Scientist: How does a binder cover a greasy patch with charged residues around its rim? That is the problem on EspH, an ESX-1 secretion-associated protein from Mycobacteriaceae, where methionine, valine and phenylalanine side chains lie beside acidic ones.

The target sequence is: MPLIDPGDDWEDAGSDLDALVAPEEDPGPEIPVVQVTNPSGTITITANLDGSIARVALTPAVTRWTESELAAAITELAEVAAKRATAVMHVTVVEMFVAQGVDRTEAREFVSSNMPFATPAQADAALEELSARYAHEGR

The starting minibinder, of 66 residues, is: MSKEEKKKRMKKLLEDNEGLFVQLIRLRAILKNEGDKLTEEERKEVEREIKEYFEELGEEFKKAMQ

Colleague: The structures and outcomes here all come from computer prediction, with no assay behind them. Each design is compared with its parent, the best design up to that point. Substitutions are always in the binder, and the residues they contact are the target's.

Scientist: What comes of Lys7 to Phe in the first helix, with Gly58 to Leu in the second?

Colleague: The modelled interaction gets weaker. In the parent, Lys7 rests against target Phe110, and Gly58 grazes Gln100. The variant has no reliable pose, so I cannot say how either hydrophobic replacement sits.

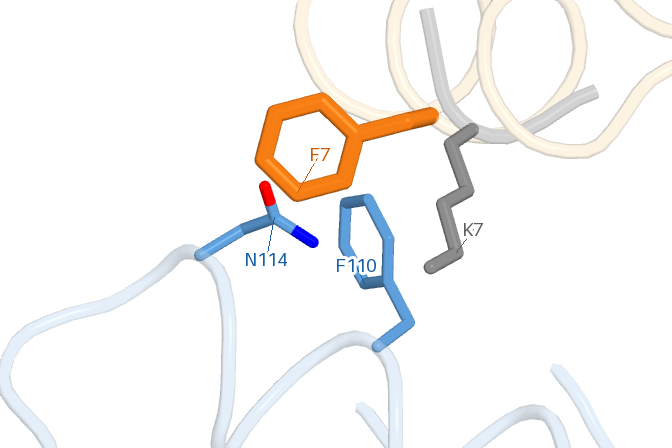
Lys7 to Phe is overlaid on the parent's pose, with the old side chain gray, the new one orange, and target Phe110 and Asn114 blue. Each close-up shows one of several predicted models, with close polar atoms joined by dashes; some don't hold up in repeat predictions, and the text doesn't count them.

Scientist: And Leu24 to Lys with Arg28 to Ala?

Colleague: That design underperforms in silico. Both original residues meet target Thr92 from the first helix, Arg28 through a hydrogen bond, and Arg28 also forms a salt bridge with Glu95. Alanine can make neither bond, but with the new pose uncertain, the lysine may share the blame.

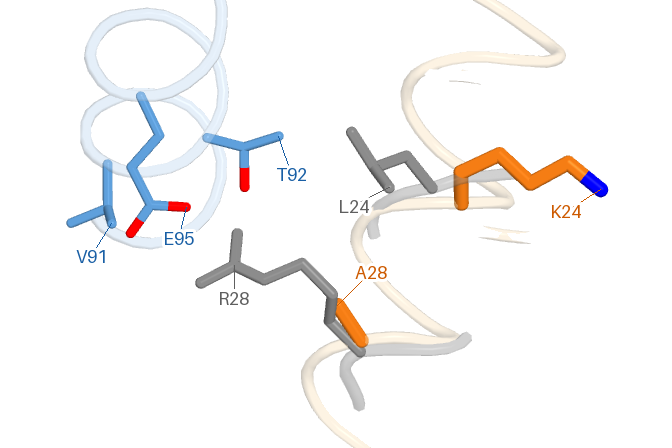
Arg28 to Ala and Leu24 to Lys are overlaid on the parent's pose near target Val91, Thr92 and Glu95.

Scientist: What about Gln23 to Asn and Phe61 to Thr?

Colleague: The pair is predicted to weaken binding. Gln23 only brushes target Glu30, whereas Phe61, on the second helix, lies against Gln100 and Val102. Losing the ring seems the likelier cause, though the variant cannot be placed confidently.

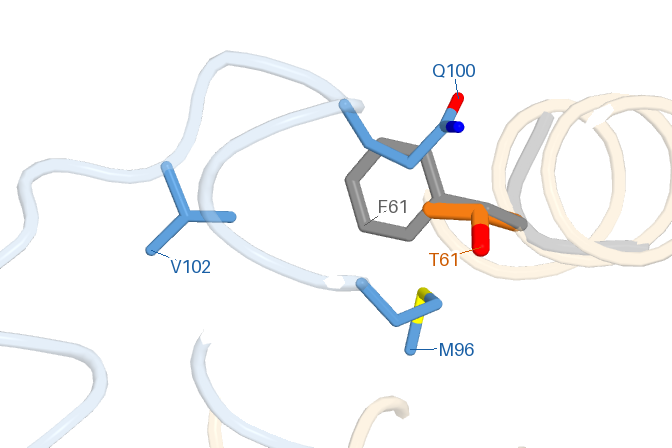
Phe61 to Thr is overlaid on the parent's pose beside target Met96, Gln100 and Val102.

Scientist: How does Lys7 to Leu with Ile25 to Tyr fare?

Colleague: The modelled interface deteriorates. Ile25 nestles among target Pro32, Leu49, Val88, Met89 and Thr92, where tyrosine may be too bulky. The Lys7 contact with Phe110 is also at stake, and there is no dependable pose to consult.

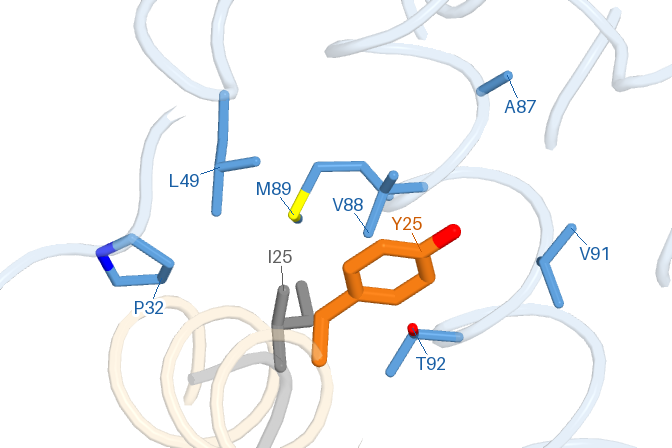
Ile25 to Tyr is overlaid on the parent's pose among target Pro32, Leu49, Val88, Met89 and Thr92.

Scientist: Suppose the substitutions are Lys6 to Asn and Phe21 to Tyr?

Colleague: Predicted binding weakens. Lys6 has no steady partner in this parent, while Phe21, on the first helix, covers target Val93 and Met96. The new arrangement is unresolved, but a hydroxyl could be costly to bury against those nonpolar side chains.

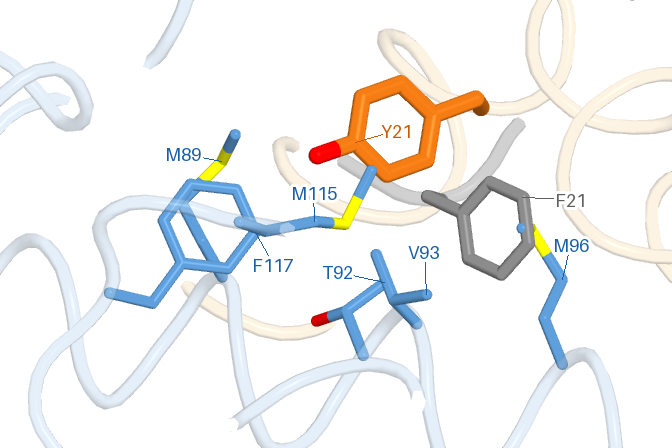
Phe21 to Tyr appears with target Met89, Thr92, Val93 and Met96.

Scientist: And at the same positions, Lys6 to Tyr and Phe21 to Asn?

Colleague: The modelled interaction gets far weaker, with no trustworthy pose. Small, polar asparagine probably cannot cover target Val93 and Met96 as a ring does. That would fit the milder loss with Tyr21, although position 6 differs too.

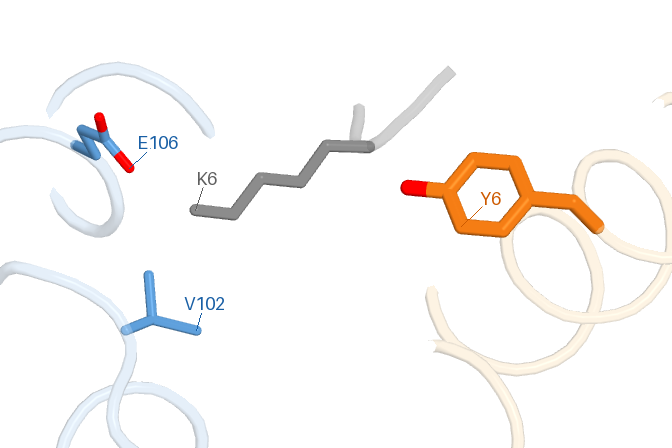
Lys6 to Tyr is overlaid on the parent's pose near target Val102 and Glu106.

Scientist: What happens with Ile25 to Glu and Phe54 to Glu?

Colleague: The modelled interface improves greatly, and this design becomes the parent. Glu25 gives up isoleucine's contacts with target Pro32 and Met89, but still lies against Leu49, Val88 and Thr92, and adds a hydrogen bond to Thr92. Its methylene groups and polar tip plausibly suit that mixed surface. On the second helix, Glu54 loses phenylalanine's contact with Met96. Elsewhere, binder Leu14 gains target Phe97 and binder Val22 gains Met89, while binder Leu24 leaves Thr92. Neither substitution can take the credit alone.

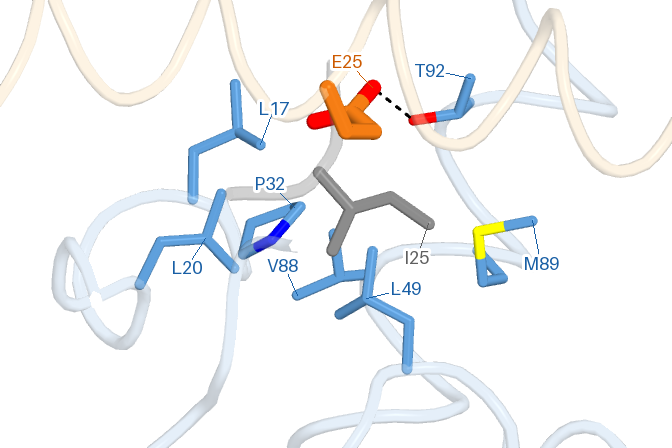
Ile25 to Glu appears among target Pro32, Leu49, Val88, Met89 and Thr92.

Scientist: From that parent, what do Gly58 to Leu and Phe61 to Ser do?

Colleague: They are predicted to weaken binding sharply. Phe61 now spans target Met96, Phe97, Gln100 and Val102, probably too much surface for serine. Leucine might also crowd Gln100, which Gly58 just skims, but no confident placement confirms this.

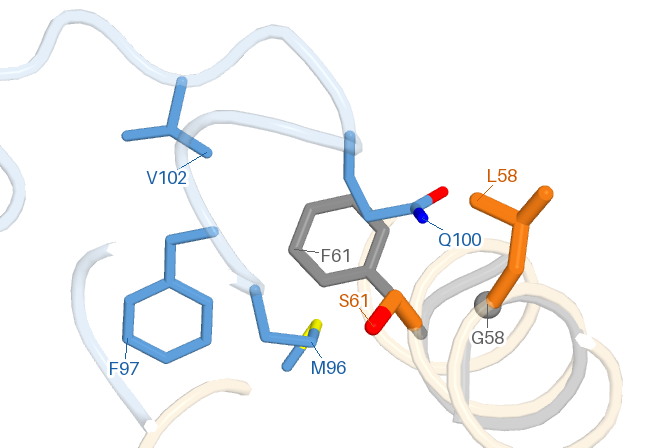
Phe61 to Ser and Gly58 to Leu are overlaid on the parent's pose by target Met96, Phe97, Gln100 and Val102.

Scientist: And Lys6 to Phe with Glu25 to Ile?

Colleague: This design underperforms badly in silico, and its pose is uncertain. It removes both the Glu25 hydrogen bond to target Thr92 and a salt bridge that Lys6 makes to Glu106 in this parent. That is consistent with Glu25 mattering, without isolating it.

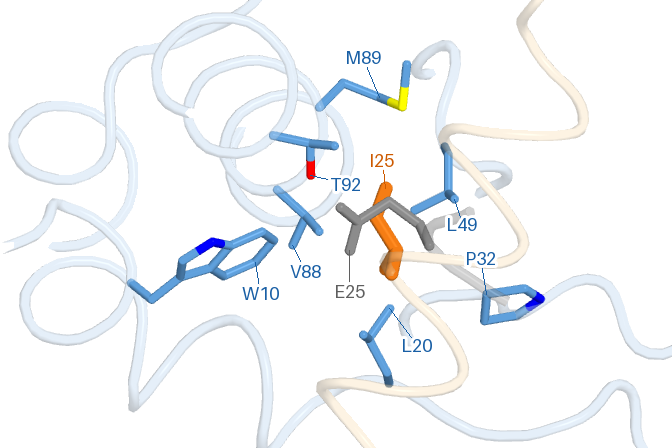
Glu25 to Ile appears among target Pro32, Leu49, Val88, Met89 and Thr92.

Scientist: How about Val22 to Trp and Ala29 to Lys?

Colleague: The modelled interface deteriorates severely. Val22 fits against target Pro32 and Met89, while Ala29 has no lasting contact. Tryptophan may overfill the space between the target's loop and helix, though no reliable pose shows it.

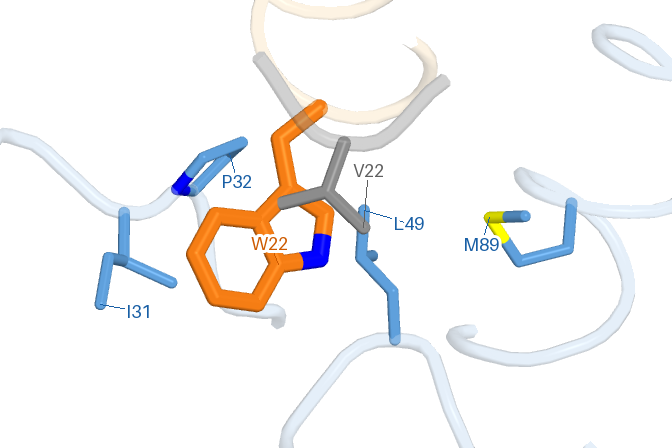
Val22 to Trp appears with target Ile31, Pro32, Leu49 and Met89.

Scientist: What follows from Lys6 to Asn with Gly58 to Ser?

Colleague: The modelled interaction gets weaker. Neutral Asn6 loses the salt bridge to target Glu106, and Ser58, like glycine, hardly reaches Gln100. The binder shifts, its Leu14 gaining target Phe110 and its Lys7 leaving Asn114. The lost charge pair is a plausible cause.

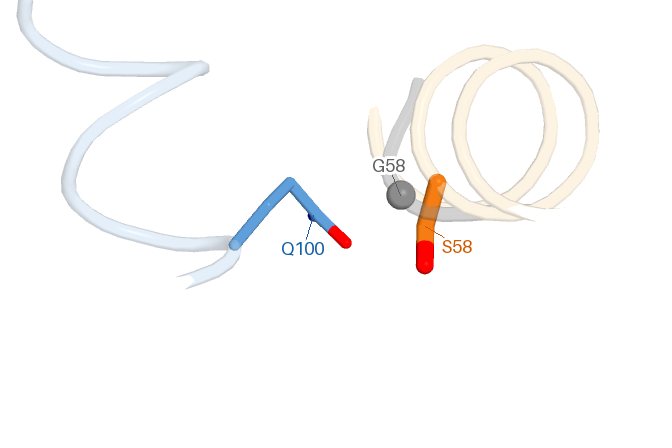
Gly58 to Ser appears beside target Gln100.

Scientist: And the neighbouring substitutions Leu13 to Trp and Leu14 to Val?

Colleague: Together they are predicted to strengthen binding greatly, and both pass into the new parent. Leu13 only grazes target Met96 and Phe97, whereas Trp13 settles against both. Val14 keeps leucine's contacts with Val93, Phe97 and Met115, and adds Phe117. Binder Lys11, Phe21 and Leu24 gain target Met115, Met89 and Met96 respectively, although binder Lys7 loses Asn114 and binder Phe61 loses Met96 and Val102. A broad ring beside a smaller residue may let the first helix seat more snugly.

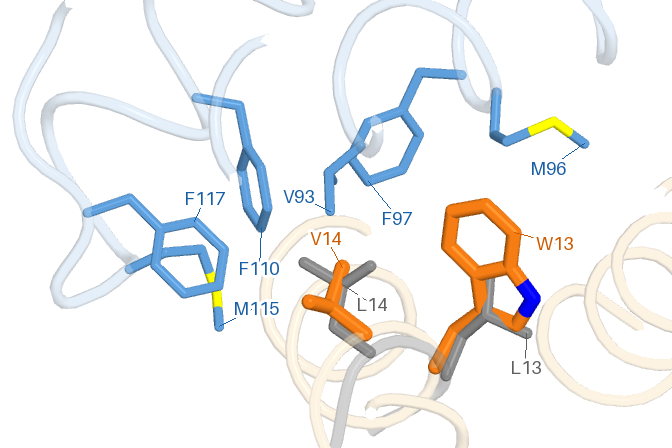
Leu14 to Val and Leu13 to Trp appear with target Val93, Met96, Phe97, Phe110, Met115 and Phe117.

Scientist: What do Leu57 to Glu and Phe61 to Asp bring?

Colleague: Predicted binding becomes much weaker. In the parent, Leu57 touches target Met96, and Phe61 touches Phe97 and Gln100. The variant's placement is unclear, but carboxylates would probably shed water there with little compensation.

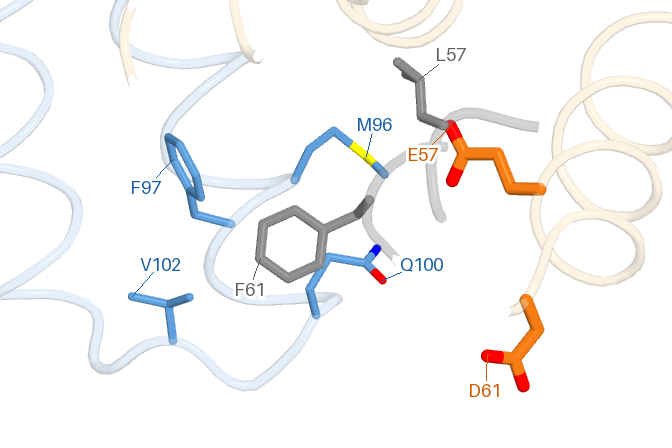
Phe61 to Asp and Leu57 to Glu are overlaid on the parent's pose near target Met96, Phe97, Gln100 and Val102.

Scientist: How does Lys7 to Trp with Trp13 to Lys compare?

Colleague: It underperforms by a wide margin in silico. Trp7 keeps target Phe110 and adds Phe97, Val102 and Glu106, but Lys13 lets go of Met96 and Phe97. The pose moves, and despite some new contacts, binder Lys6 loses its salt bridge, Met10 loses target Phe110, and Val14 loses Phe117. A ring at position 7 apparently cannot replace one at 13.

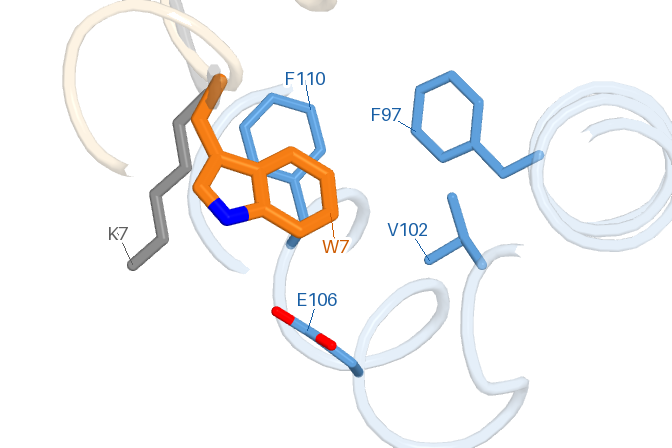
Lys7 to Trp appears with target Phe97, Val102, Glu106 and Phe110, with the parent overlaid on the new pose.

Scientist: What about Lys11 to Met and Arg26 to Glu?

Colleague: The modelled interface deteriorates. Met11 keeps target Met115 and adds Phe110 and Asn114. Glu26 retains Pro29 and Pro32 but loses arginine's contact with Glu30, and binder Val14 loses Phe117. Repulsion from the acidic loop may outweigh the extra packing.

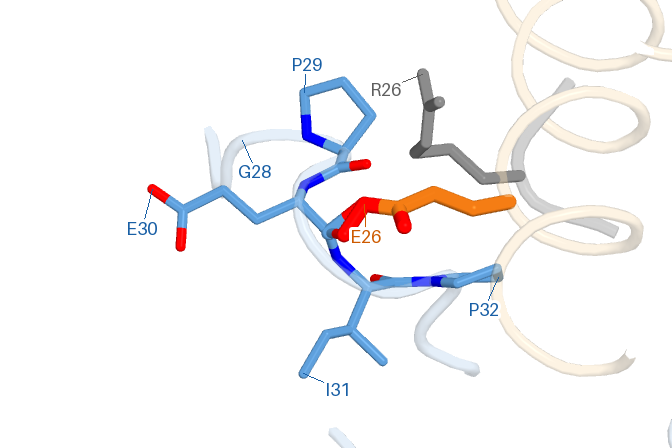
Arg26 to Glu appears beside target Pro29, Glu30, Ile31 and Pro32.

Scientist: And Phe21 to Leu with Phe61 to Thr?

Colleague: The modelled interaction gets much weaker. Phe21 spans target Met89, Thr92, Val93 and Met96, while leucine reaches only Met89. Thr61 still meets Phe97 and Gln100, but binder Leu24 and Glu54, both touching Met96 in this parent, lose it. I suspect position 21 most, though the substitutions come together.

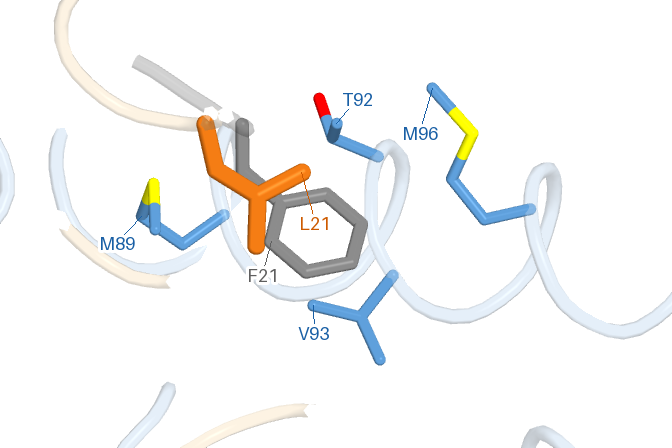
Phe21 to Leu appears with target Met89, Thr92, Val93 and Met96.

Scientist: What is the result of Met10 to Lys with Phe21 to Tyr?

Colleague: Binding is predicted to weaken greatly, and no convincing pose emerges. Met10 lies against target Phe97 and Phe110, so lysine would bring a charge to an aromatic patch. Tyr21 again adds a hydroxyl near Val93 and Met96. Either could be costly.

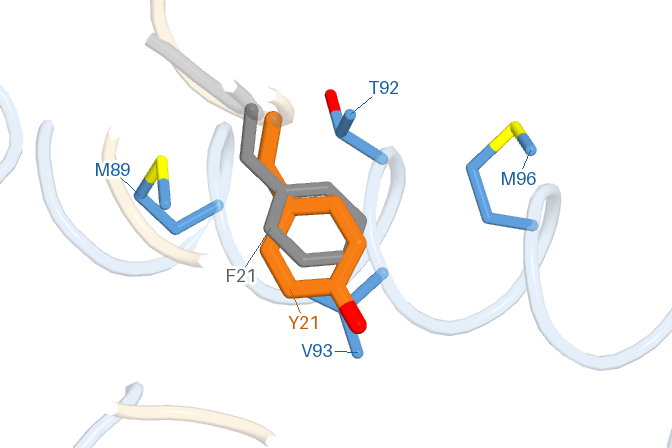
Phe21 to Tyr is overlaid on the parent's pose by target Met89, Thr92, Val93 and Met96.

Scientist: How do Lys11 to His and Glu18 to Tyr fare?

Colleague: The modelled interaction is essentially unchanged, so the parent stays. His11 keeps target Met115 and hydrogen bonds to the backbone of Asn114. Tyr18 removes a like charge near Asp50, bonds to that residue's backbone, and touches Met89 and Phe117, while binder Val14 loses Phe117. The contacts do not explain why these additions bring no gain.

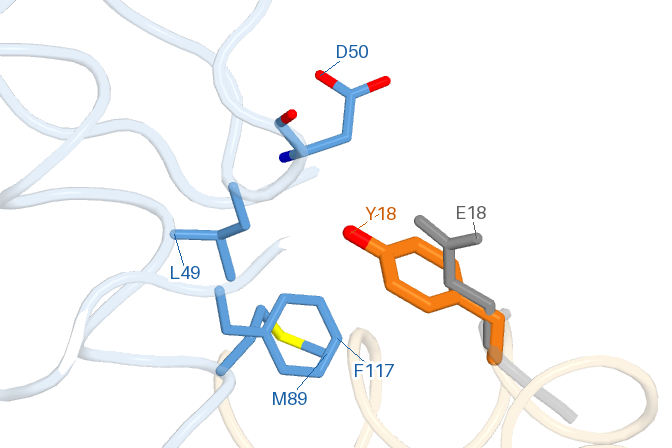
Glu18 to Tyr appears with target Leu49, Asp50, Met89 and Phe117.

Scientist: Which design is best overall?

Colleague: The one carrying Leu13 to Trp, Leu14 to Val, Ile25 to Glu and Phe54 to Glu. It far outperforms the start in silico, with a confidently predicted interface.

Its sequence is: MSKEEKKKRMKKWVEDNEGLFVQLERLRAILKNEGDKLTEEERKEVEREIKEYEEELGEEFKKAMQ

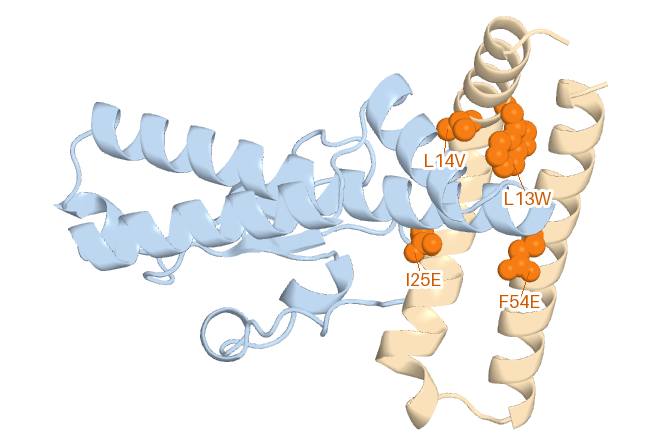
The whole complex shows the target in pale blue and the binder in pale orange, with side chains that differ from the start as orange spheres.

Scientist: So what does this target want from a binder?

Colleague: The predictions favor a hydrophobic face on the first helix: Met10, a broad ring at 13 paired with a compact Val14, and phenylalanine at 21, together covering target Val93, Met96, Phe97 and their neighbours. Binder Val22 supplies a small side chain near target Pro32, and Leu57 and Phe61 add nonpolar cover from the second helix.

Around that core, they favor binder Lys6 near target Glu106, Arg26 near target Glu30, and Glu25, accompanied by Glu54, hydrogen bonding to target Thr92. Since the substitutions come in pairs, individual preferences remain inferences. The predictions argue against charges at binder positions 10, 13, 57 and 61, smaller or more polar residues at 21 and 61, bulky rings at 22 and 25, and an acid at 26.